# Swapping side chains on a minibinder for a STAS-like domain

The target is a STAS-like domain-containing protein from Succinivibrio sp.

Target sequence: MAHVIKTVVLPDGALASRKNAIPYRQEILQILSENSDGLVNIDLKGVKTISGSFADECIGVLVMQIGFENLIKRIKLINGSQNVVRSIADAINIRKLEMSSQI

Starting binder sequence: MTEKEDLEFDLKQLERRMERVEKSKGTGKKYTIISPESLINGEIITEKLDADEFYEYLKGFYKIREKMLKELEQ

Here is the predicted structure of the unmutated complex.
């Protein structure tokens, strides 16, 4: 069972814009680069909605930077609504399929 | 970029992806996606979808984004 290194808390409310997502992706990457094992929790408790662009820039891009399998192994979503979690899963799926030239 | 502009861009991208998936219908191409549970449990849980099923998957997200955009324009 993987140990939680740290929890990254996403902002309250309606998350939008790639620009706003970038610092959170960078924080996640920094934690993962500083720690060879363990997982990062991403706390979605305050998130009401999330745009596809924010989800992609924050999480979807990580597929390309650390790989799909590593992303699933090292990132865990907590406290998220069904629609928010599904939106993040979509961003991951799109990036995974684009990397394999399937879409 | 505002939330509205983000959603409009998302919709355009979904349209482009849906169009590409639609062209793959009848080719036997399958799309492997992860379930949302994979992100909660840390297990890779996948589904294989044919082009018709994957088109409907994307259309579901299109409808969600379309509803969000409509609510913003109120």
């Amino acid at each position: 069972m993987a140990h939680v290194i740290k929890t990254v808390v996403l902002p309250d409310g309606a998350l939008a814009s790639r620009k706003n997502a970038i610092p959170y992706r960078q924080e996640i990457l920094q934690i993962l680069s500083e720690n060879s094992d363990g997982l990062v929790n991403i706390d979605l408790k305050g998130v009401k909605t999330i745009s596809g662009s924010f989800a992609d820039e924050c999480i979807g891009v990580l597929v390309m930077q650390i790989g799909f399998e590593n992303l699933i192994k090292r990132i865990k979503l907590i406290n998220g609504s069904q629609n928010v979690v599904r939106s993040i899963a979509d961003a991951i799926n799109i990036r995974k399929l684009e990397m394999s030239s399937q879409i | 970029m505002t939330e509205k502009e983000d959603l409009e861009f998302d919709l355009k991208q979904l349209e482009r992806r849906m169009e590409r998936v639609e062209k793959s219908k009848g080719t036997g191409k399958k799309y492997t996606i992860i379930s949302p549970e994979s992100l909660i449990n840390g297990e890779i849980i996948t589904e294989k979808l044919d082009a018709d099923e994957f088109y409907e998957y994307l259309k579901g997200f299109y409808k969600i984004r379309e509803k969000m955009l409509k609510e913003l324009e109120q």

Every structure here, and every verdict on whether a swap helps, hurts or preserves binding, is computed rather than measured.

## Candidate 1

Given Ile33 to Phe in the binder's strand, the model expects diminished binding. Both side chains rest against target Asn93, so the ring finds no new partner. Nearby contacts reshuffle, with binder Tyr31 losing target Ile103, which suggests the extra bulk unsettles the strand. The starting design remains the baseline.

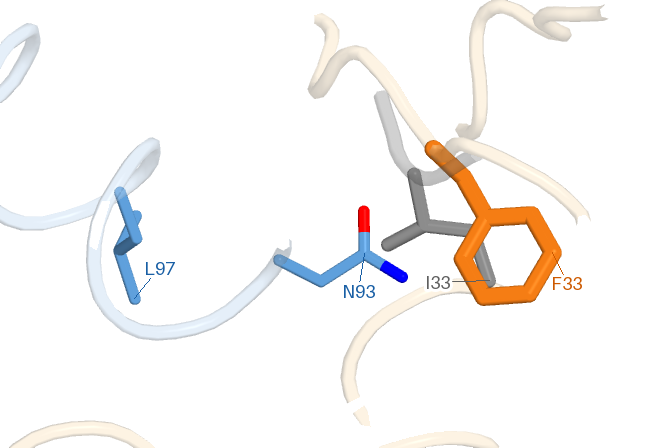
Ile33 to Phe, with the old side chain gray, the new one orange, and target Asn93 and Leu97 blue. Here and below, any dashes link polar atoms that lie close in one sampled model; some don't hold up in repeat predictions, and the text doesn't count them.

## Candidate 2

With Asp6 to His and Gly42 to Trp, predicted affinity falls far below the baseline. Asp6, in the binder's first helix, hydrogen-bonds to target Ser51 and the Ser17 backbone, while the loop glycine only grazes target Ile72. The variant cannot be placed reliably, so either the lost carboxylate or the bulky tryptophan could be responsible.

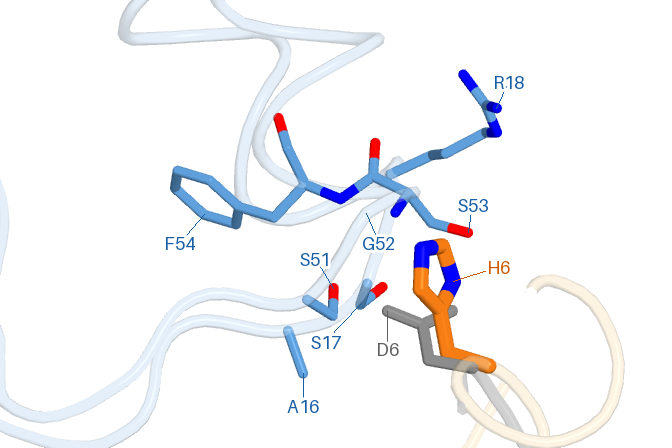
Asp6 to His, overlaid on the earlier pose beside target Ala16, Ser17 and Ser51.

## Candidate 3

After Lys30 to Leu and Phe61 to Met, modelled binding moves sharply upward. Binder loop position 30 only brushes target Gln102 either way. In the third helix, Phe61 lies against target Arg86 and Asp90, whereas methionine keeps Asp90 and reaches Ile94. A flexible chain finding a hydrophobic partner is a plausible explanation, though neither swap is tested alone. Both enter the baseline.

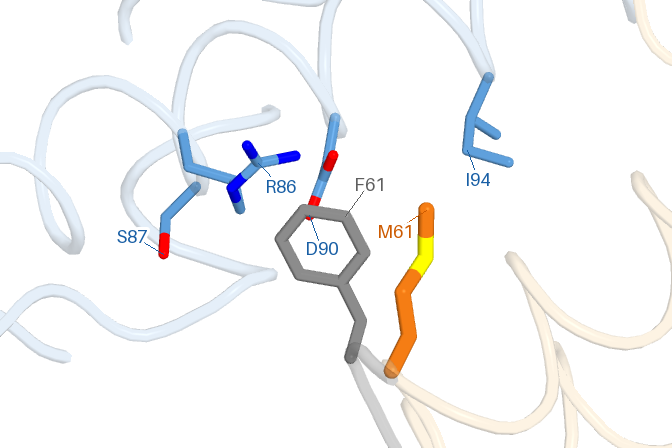
Phe61 to Met, near target Arg86, Asp90 and Ile94.

## Candidate 4

Given Leu39 to Phe, the model expects much weaker binding. This leucine, in the binder's second helix, nestles among target Leu77, Ile88, Ala89 and Ile92, with a main-chain hydrogen bond to Leu77. Phenylalanine keeps that bond but trades target Ile88 for Ile72. Since both residues are hydrophobic, the pocket probably discriminates by shape.

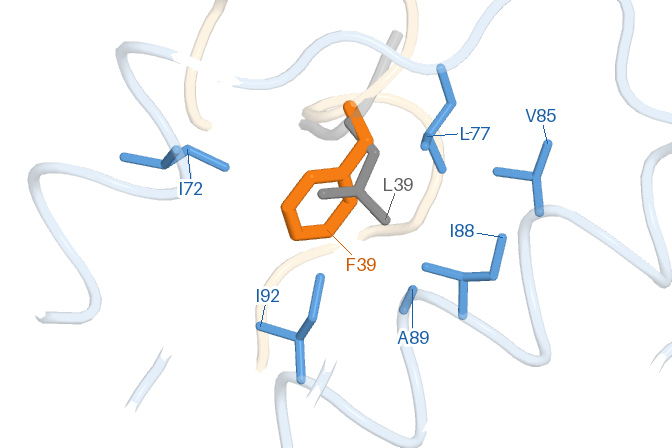
Leu39 to Phe, among target Ile72, Leu77, Ile88 and Ile92.

## Candidate 5

Tyr31 to His leaves predicted affinity greatly diminished against the baseline. The tyrosine extends from the binder's strand onto target Ile103, while histidine finds no lasting contact. Binder Thr32 also loses its backbone hydrogen bond to target Lys96. The smaller, more polar ring seems unable to support this edge of the interface.

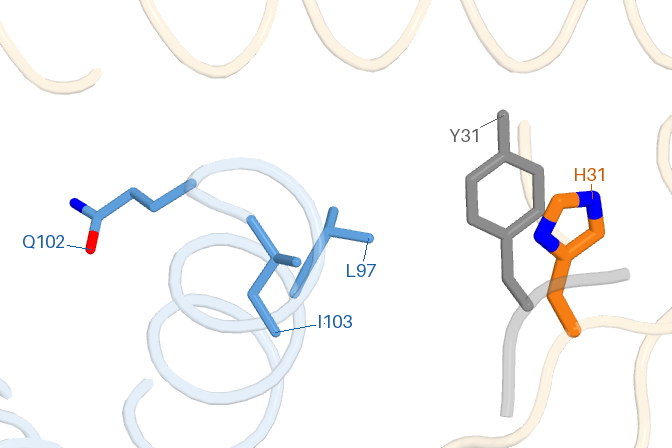
Tyr31 to His, near target Leu97, Gln102 and Ile103.

## Candidate 6

After Leu39 to Ala, computed binding moves steeply downward. Alanine gives up leucine's hydrophobic contacts and the backbone bond to target Leu77, merely skimming Val85, and the binder shifts position. A methyl group is presumably too small to fill the pocket, so both shrinking and enlarging this side chain carry a cost.

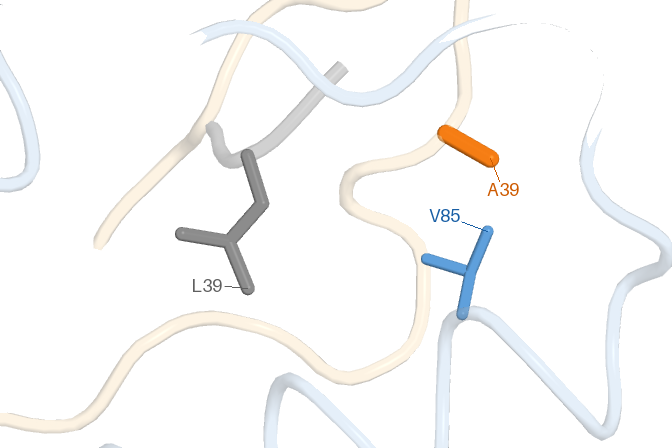
Leu39 to Ala near target Val85, with the old binder overlaid on the new pose.

## Candidate 7

Given Ile34 to Leu and Ile40 to His, expected binding is much diminished. On the binder's strand, Leu34 keeps isoleucine's contacts with target Phe68 and Ile92 and its backbone bond to Asn93, adding Ile72. In the second helix, His40 still meets target Val85. The contacts do not explain the loss, though polar histidine may be a poor partner for valine.

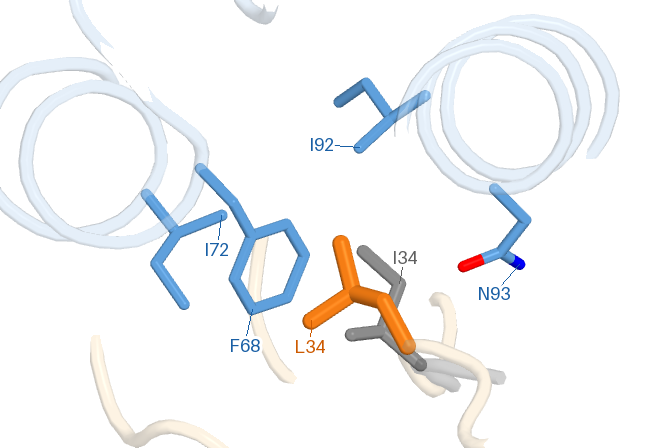
Ile34 to Leu, beside target Phe68, Ile72, Ile92 and Asn93.

## Candidate 8

With Asp6 to Leu and Leu39 to Ala, predicted affinity is far below the baseline. Leucine cannot reproduce the aspartate's hydrogen bond to the target Ser17 backbone, alanine again vacates the pocket, and the pose moves. The alanine swap is already very costly alone, so this says little about binder position 6.

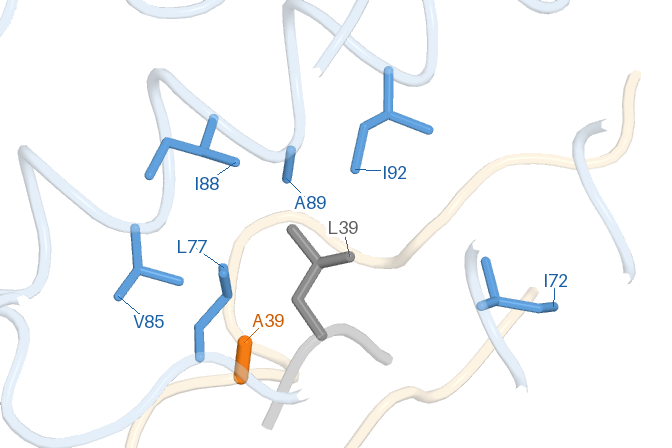
Leu39 to Ala, among target Leu77, Val85, Ile88 and Ile92.

## Candidate 9

After Ile34 to Tyr and Tyr57 to Arg, modelled binding drops sharply. Binder Tyr34 retains target Phe68 and the backbone bond but exchanges Ile92 for Lys96. In the third helix, Arg57 loses tyrosine's hydrogen bonds to target Asp90 and Asn93 and brings positive charge near target Arg86. Repulsion and poorer packing could both contribute.

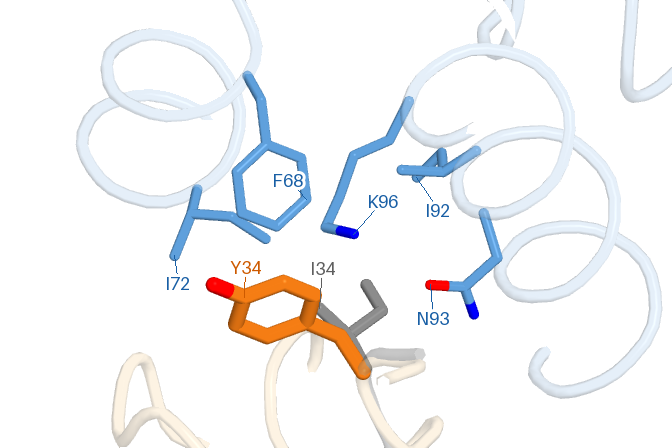
Ile34 to Tyr, near target Phe68, Ile92 and Lys96.

## Candidate 10

Given Lys29 to Tyr and Ile34 to His, the model expects far weaker binding. In the baseline, the loop lysine leans on target Gln102 and the isoleucine covers target Phe68 and Ile92. Histidine may suit that greasy patch badly, but no trustworthy pose emerges to show what either new residue does.

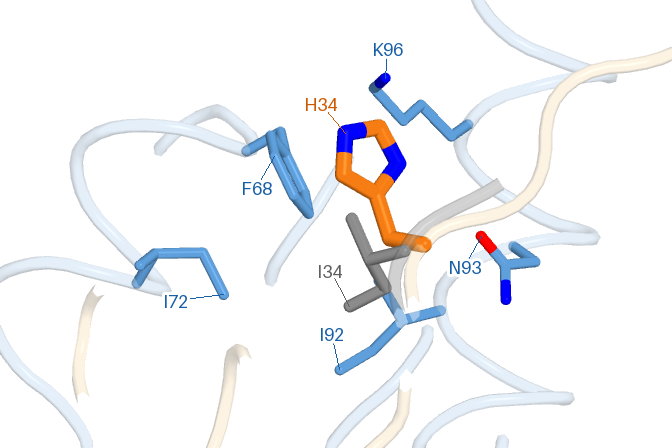
Ile34 to His, with target Phe68, Ile92 and Asn93.

## Candidate 11

Arg65 to Phe improves predicted affinity over the baseline. The arginine, in the binder's third helix, hardly reaches target Gly52, whereas phenylalanine settles against Ser51 and Gly52. Glycine leaves the backbone exposed, which probably offers a ring a good resting surface. Binder Asp6 and Asp10 also gain contacts with target Ser53. Phe65 is carried forward.

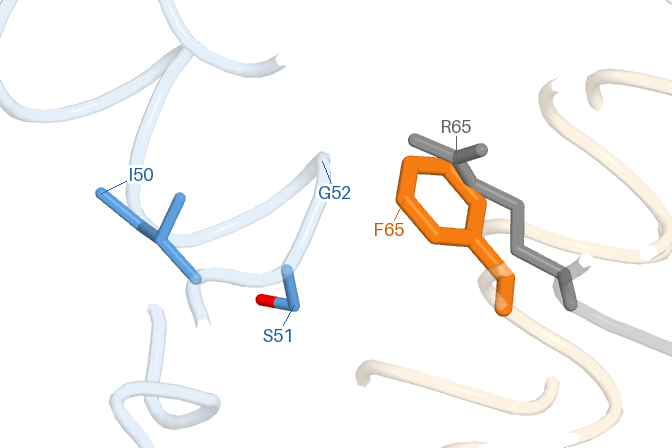
Arg65 to Phe, beside target Ile50, Ser51 and Gly52.

## Candidate 12

After Ile34 to Thr and Phe65 to Leu, computed binding moves downward. Threonine keeps target Phe68 and the backbone bond to Asn93 but loses Ile92. Leucine keeps target Ser51 but loses Gly52. Each smaller side chain appears to cover less of the target, and their effects cannot be separated.

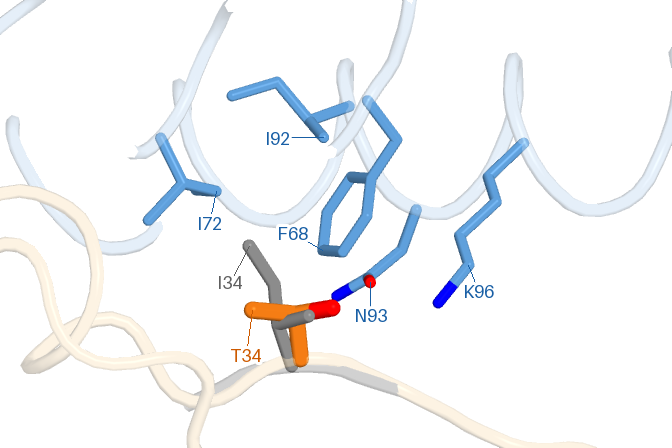
Ile34 to Thr, near target Phe68, Ile92 and Asn93.

## Candidate 13

Given Asp6 to Gln and Arg17 to Met, expected binding is greatly diminished. In the current baseline, binder Asp6 hydrogen-bonds to the target Arg18 backbone. Further along the first helix, Arg17 forms a salt bridge with target Glu98 and touches Ile94 and Ile103. Both swaps remove a charge, a possible cause, but the variant has no dependable pose to inspect.

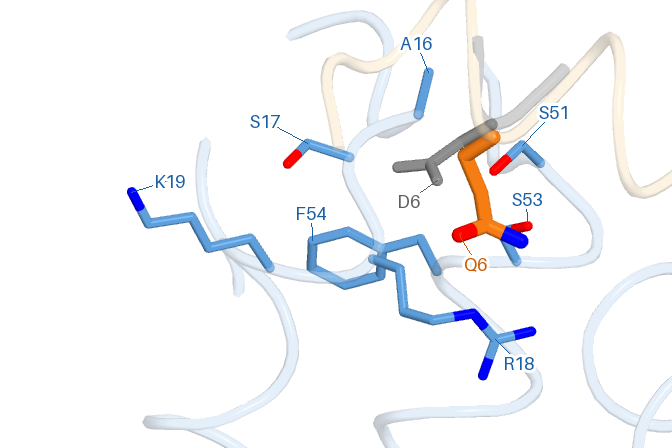
Asp6 to Gln, overlaid on the earlier pose near target Ser17, Arg18 and Ser53.

## Candidate 14

With Asp6 to Trp and Glu43 to Pro, predicted affinity falls far short of the baseline. Tryptophan lies against target Arg18 without the aspartate's hydrogen bonds, and the loop proline loses glutamate's faint touch on target Ile72. The binder shifts, loosening its Asp10 from target Gly52 and Ser53. Either the large ring or a stiffened loop might drive this.

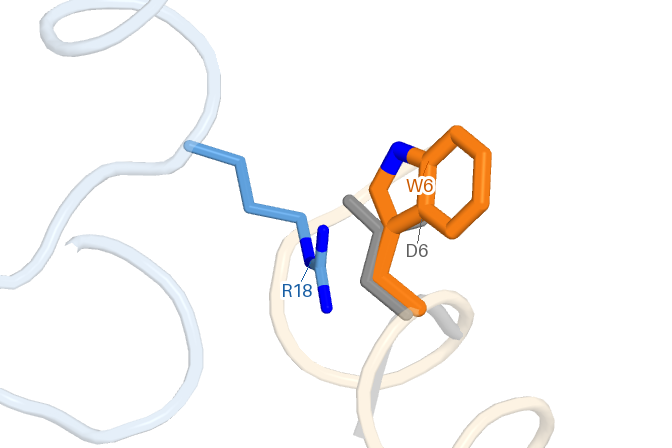
Asp6 to Trp beside target Arg18, with the old binder overlaid on the new pose.

## Candidate 15

After Phe65 to Tyr, modelled binding moves neither clearly up nor down. The ring still covers target Ser51 and Gly52, and tyrosine adds a hydrogen bond to the Gly52 backbone. That bond may only repay the cost of taking the hydroxyl out of water. The baseline keeps Phe65.

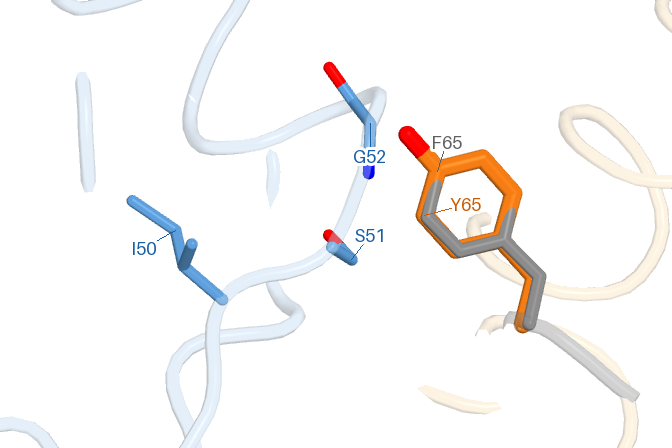
Phe65 to Tyr, beside target Ile50, Ser51 and Gly52.

## Candidate 16

Given Thr32 to Asp, the model expects diminished binding. This threonine on the binder's strand only skims target Lys96 and Leu97, while aspartate makes a backbone hydrogen bond to Lys96. Elsewhere, binder Arg17 loses target Ile103 and binder Pro36 loses target Val85. Lost packing may outweigh new bonding, but the contacts give no clear answer.

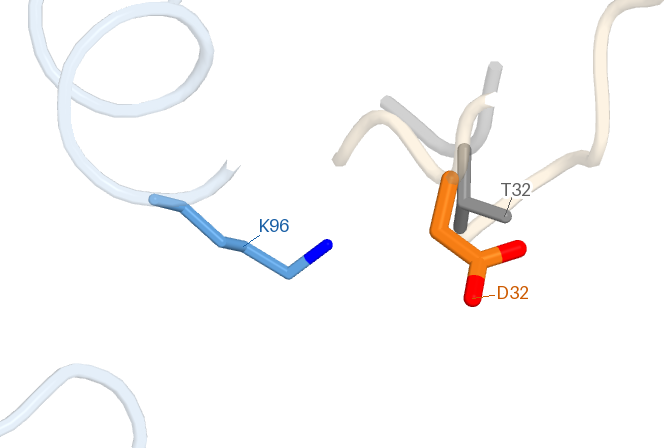
Thr32 to Asp, next to target Lys96.

## Candidate 17

Asp6 to Glu with Asp10 to Thr leaves predicted affinity far below the baseline. Asp10, a helical turn beyond Asp6 in the binder, hydrogen-bonds to the target's Gly52 and Ser53 backbone and to the serine itself. Lengthening one carboxylate and removing the other may break this polar network, although the new complex is too uncertain to confirm it.

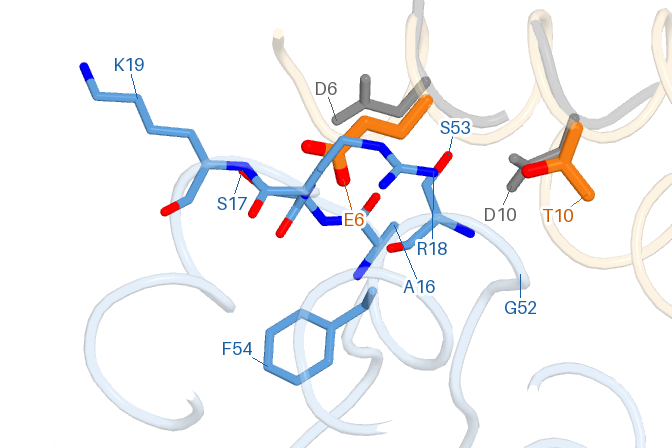
Asp6 to Glu and Asp10 to Thr, overlaid on the earlier pose near target Arg18, Gly52 and Ser53.

## Candidate 18

After Asp10 to Glu, computed binding stays about level. Glutamate gives up the bonds to the target backbone, but still hydrogen-bonds to Ser53 and gains a salt bridge with target Arg18. This looks like an even trade between two ways of using a carboxylate. The baseline retains Asp10.

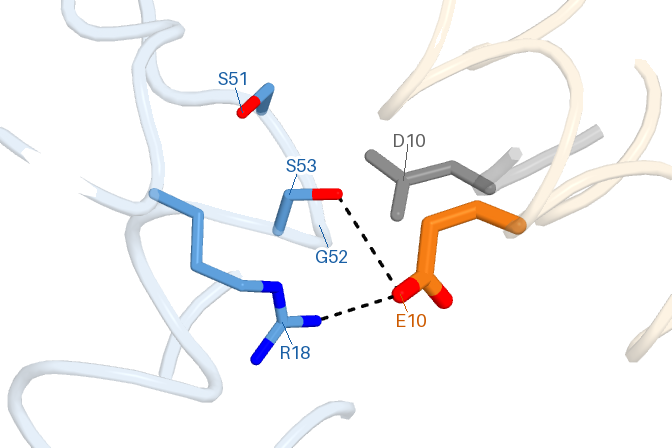
Asp10 to Glu, near target Arg18, Gly52 and Ser53.

## Candidate 19

Given Met1 to His and Met68 to Gln, the model expects improved binding. The binder's first residue has no persistent target contact in either form. In its third helix, Met68 rests on target Thr49, Ile50 and Ser51, while glutamine keeps Ser51 and hydrogen-bonds to the Ile50 and Gly52 backbone. Binder Asp10 gains a salt bridge to target Arg18 but loses some contact with Gly52 and Ser53. An amide satisfying exposed backbone is a plausible explanation, though the swaps are not separated. Both are kept.

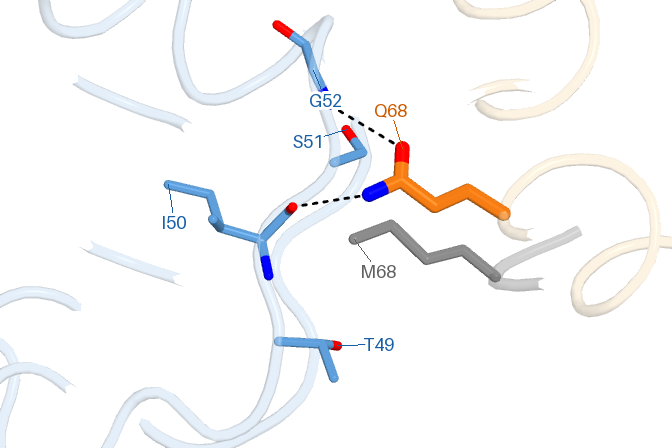
Met68 to Gln, beside target Thr49, Ile50, Ser51 and Gly52.

## The final design and what the target wants

Candidate 19 is the best overall, carrying Met1 to His, Lys30 to Leu, Phe61 to Met, Arg65 to Phe and Met68 to Gln. Its predicted binding is far better than the starting design's, and its interface is modelled with confidence.

Final binder sequence: HTEKEDLEFDLKQLERRMERVEKSKGTGKLYTIISPESLINGEIITEKLDADEFYEYLKGMYKIFEKQLKELEQ

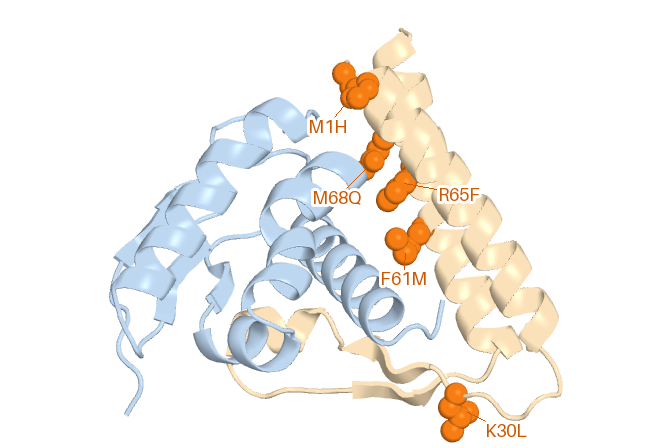
The final complex, with the target pale blue, the binder pale orange, and side chains changed from the start as orange spheres.

The predictions favor closely fitted hydrophobic side chains on the binder's strand and second helix. The clearest cases are leucine at 39, against target Leu77, Ile88, Ala89 and Ile92, and tyrosine at 31, against target Ile103. They also favor keeping binder Thr32 and Ile33, along with Ile34 beside target Phe68, although position 34 changes only in paired swaps.

On the first helix, they favor Asp6 against the target backbone, either acid at 10 near target Arg18 and Ser53, and Arg17 opposite target Glu98. On the third, they favor Tyr57 bonding to target Asp90 and Asn93, Met61 reaching target Ile94, an aromatic ring at 65 over target Gly52, and Gln68 bonding to that loop's backbone. Among these, only positions 10 and 65 are tested by single swaps.

The predictions disfavor shrinking or enlarging binder Leu39 and, less certainly, replacing binder Asp6, putting polar groups on the hydrophobic patches, or placing positive charge near target Arg86. An added hydrogen bond does not by itself ensure better predicted binding.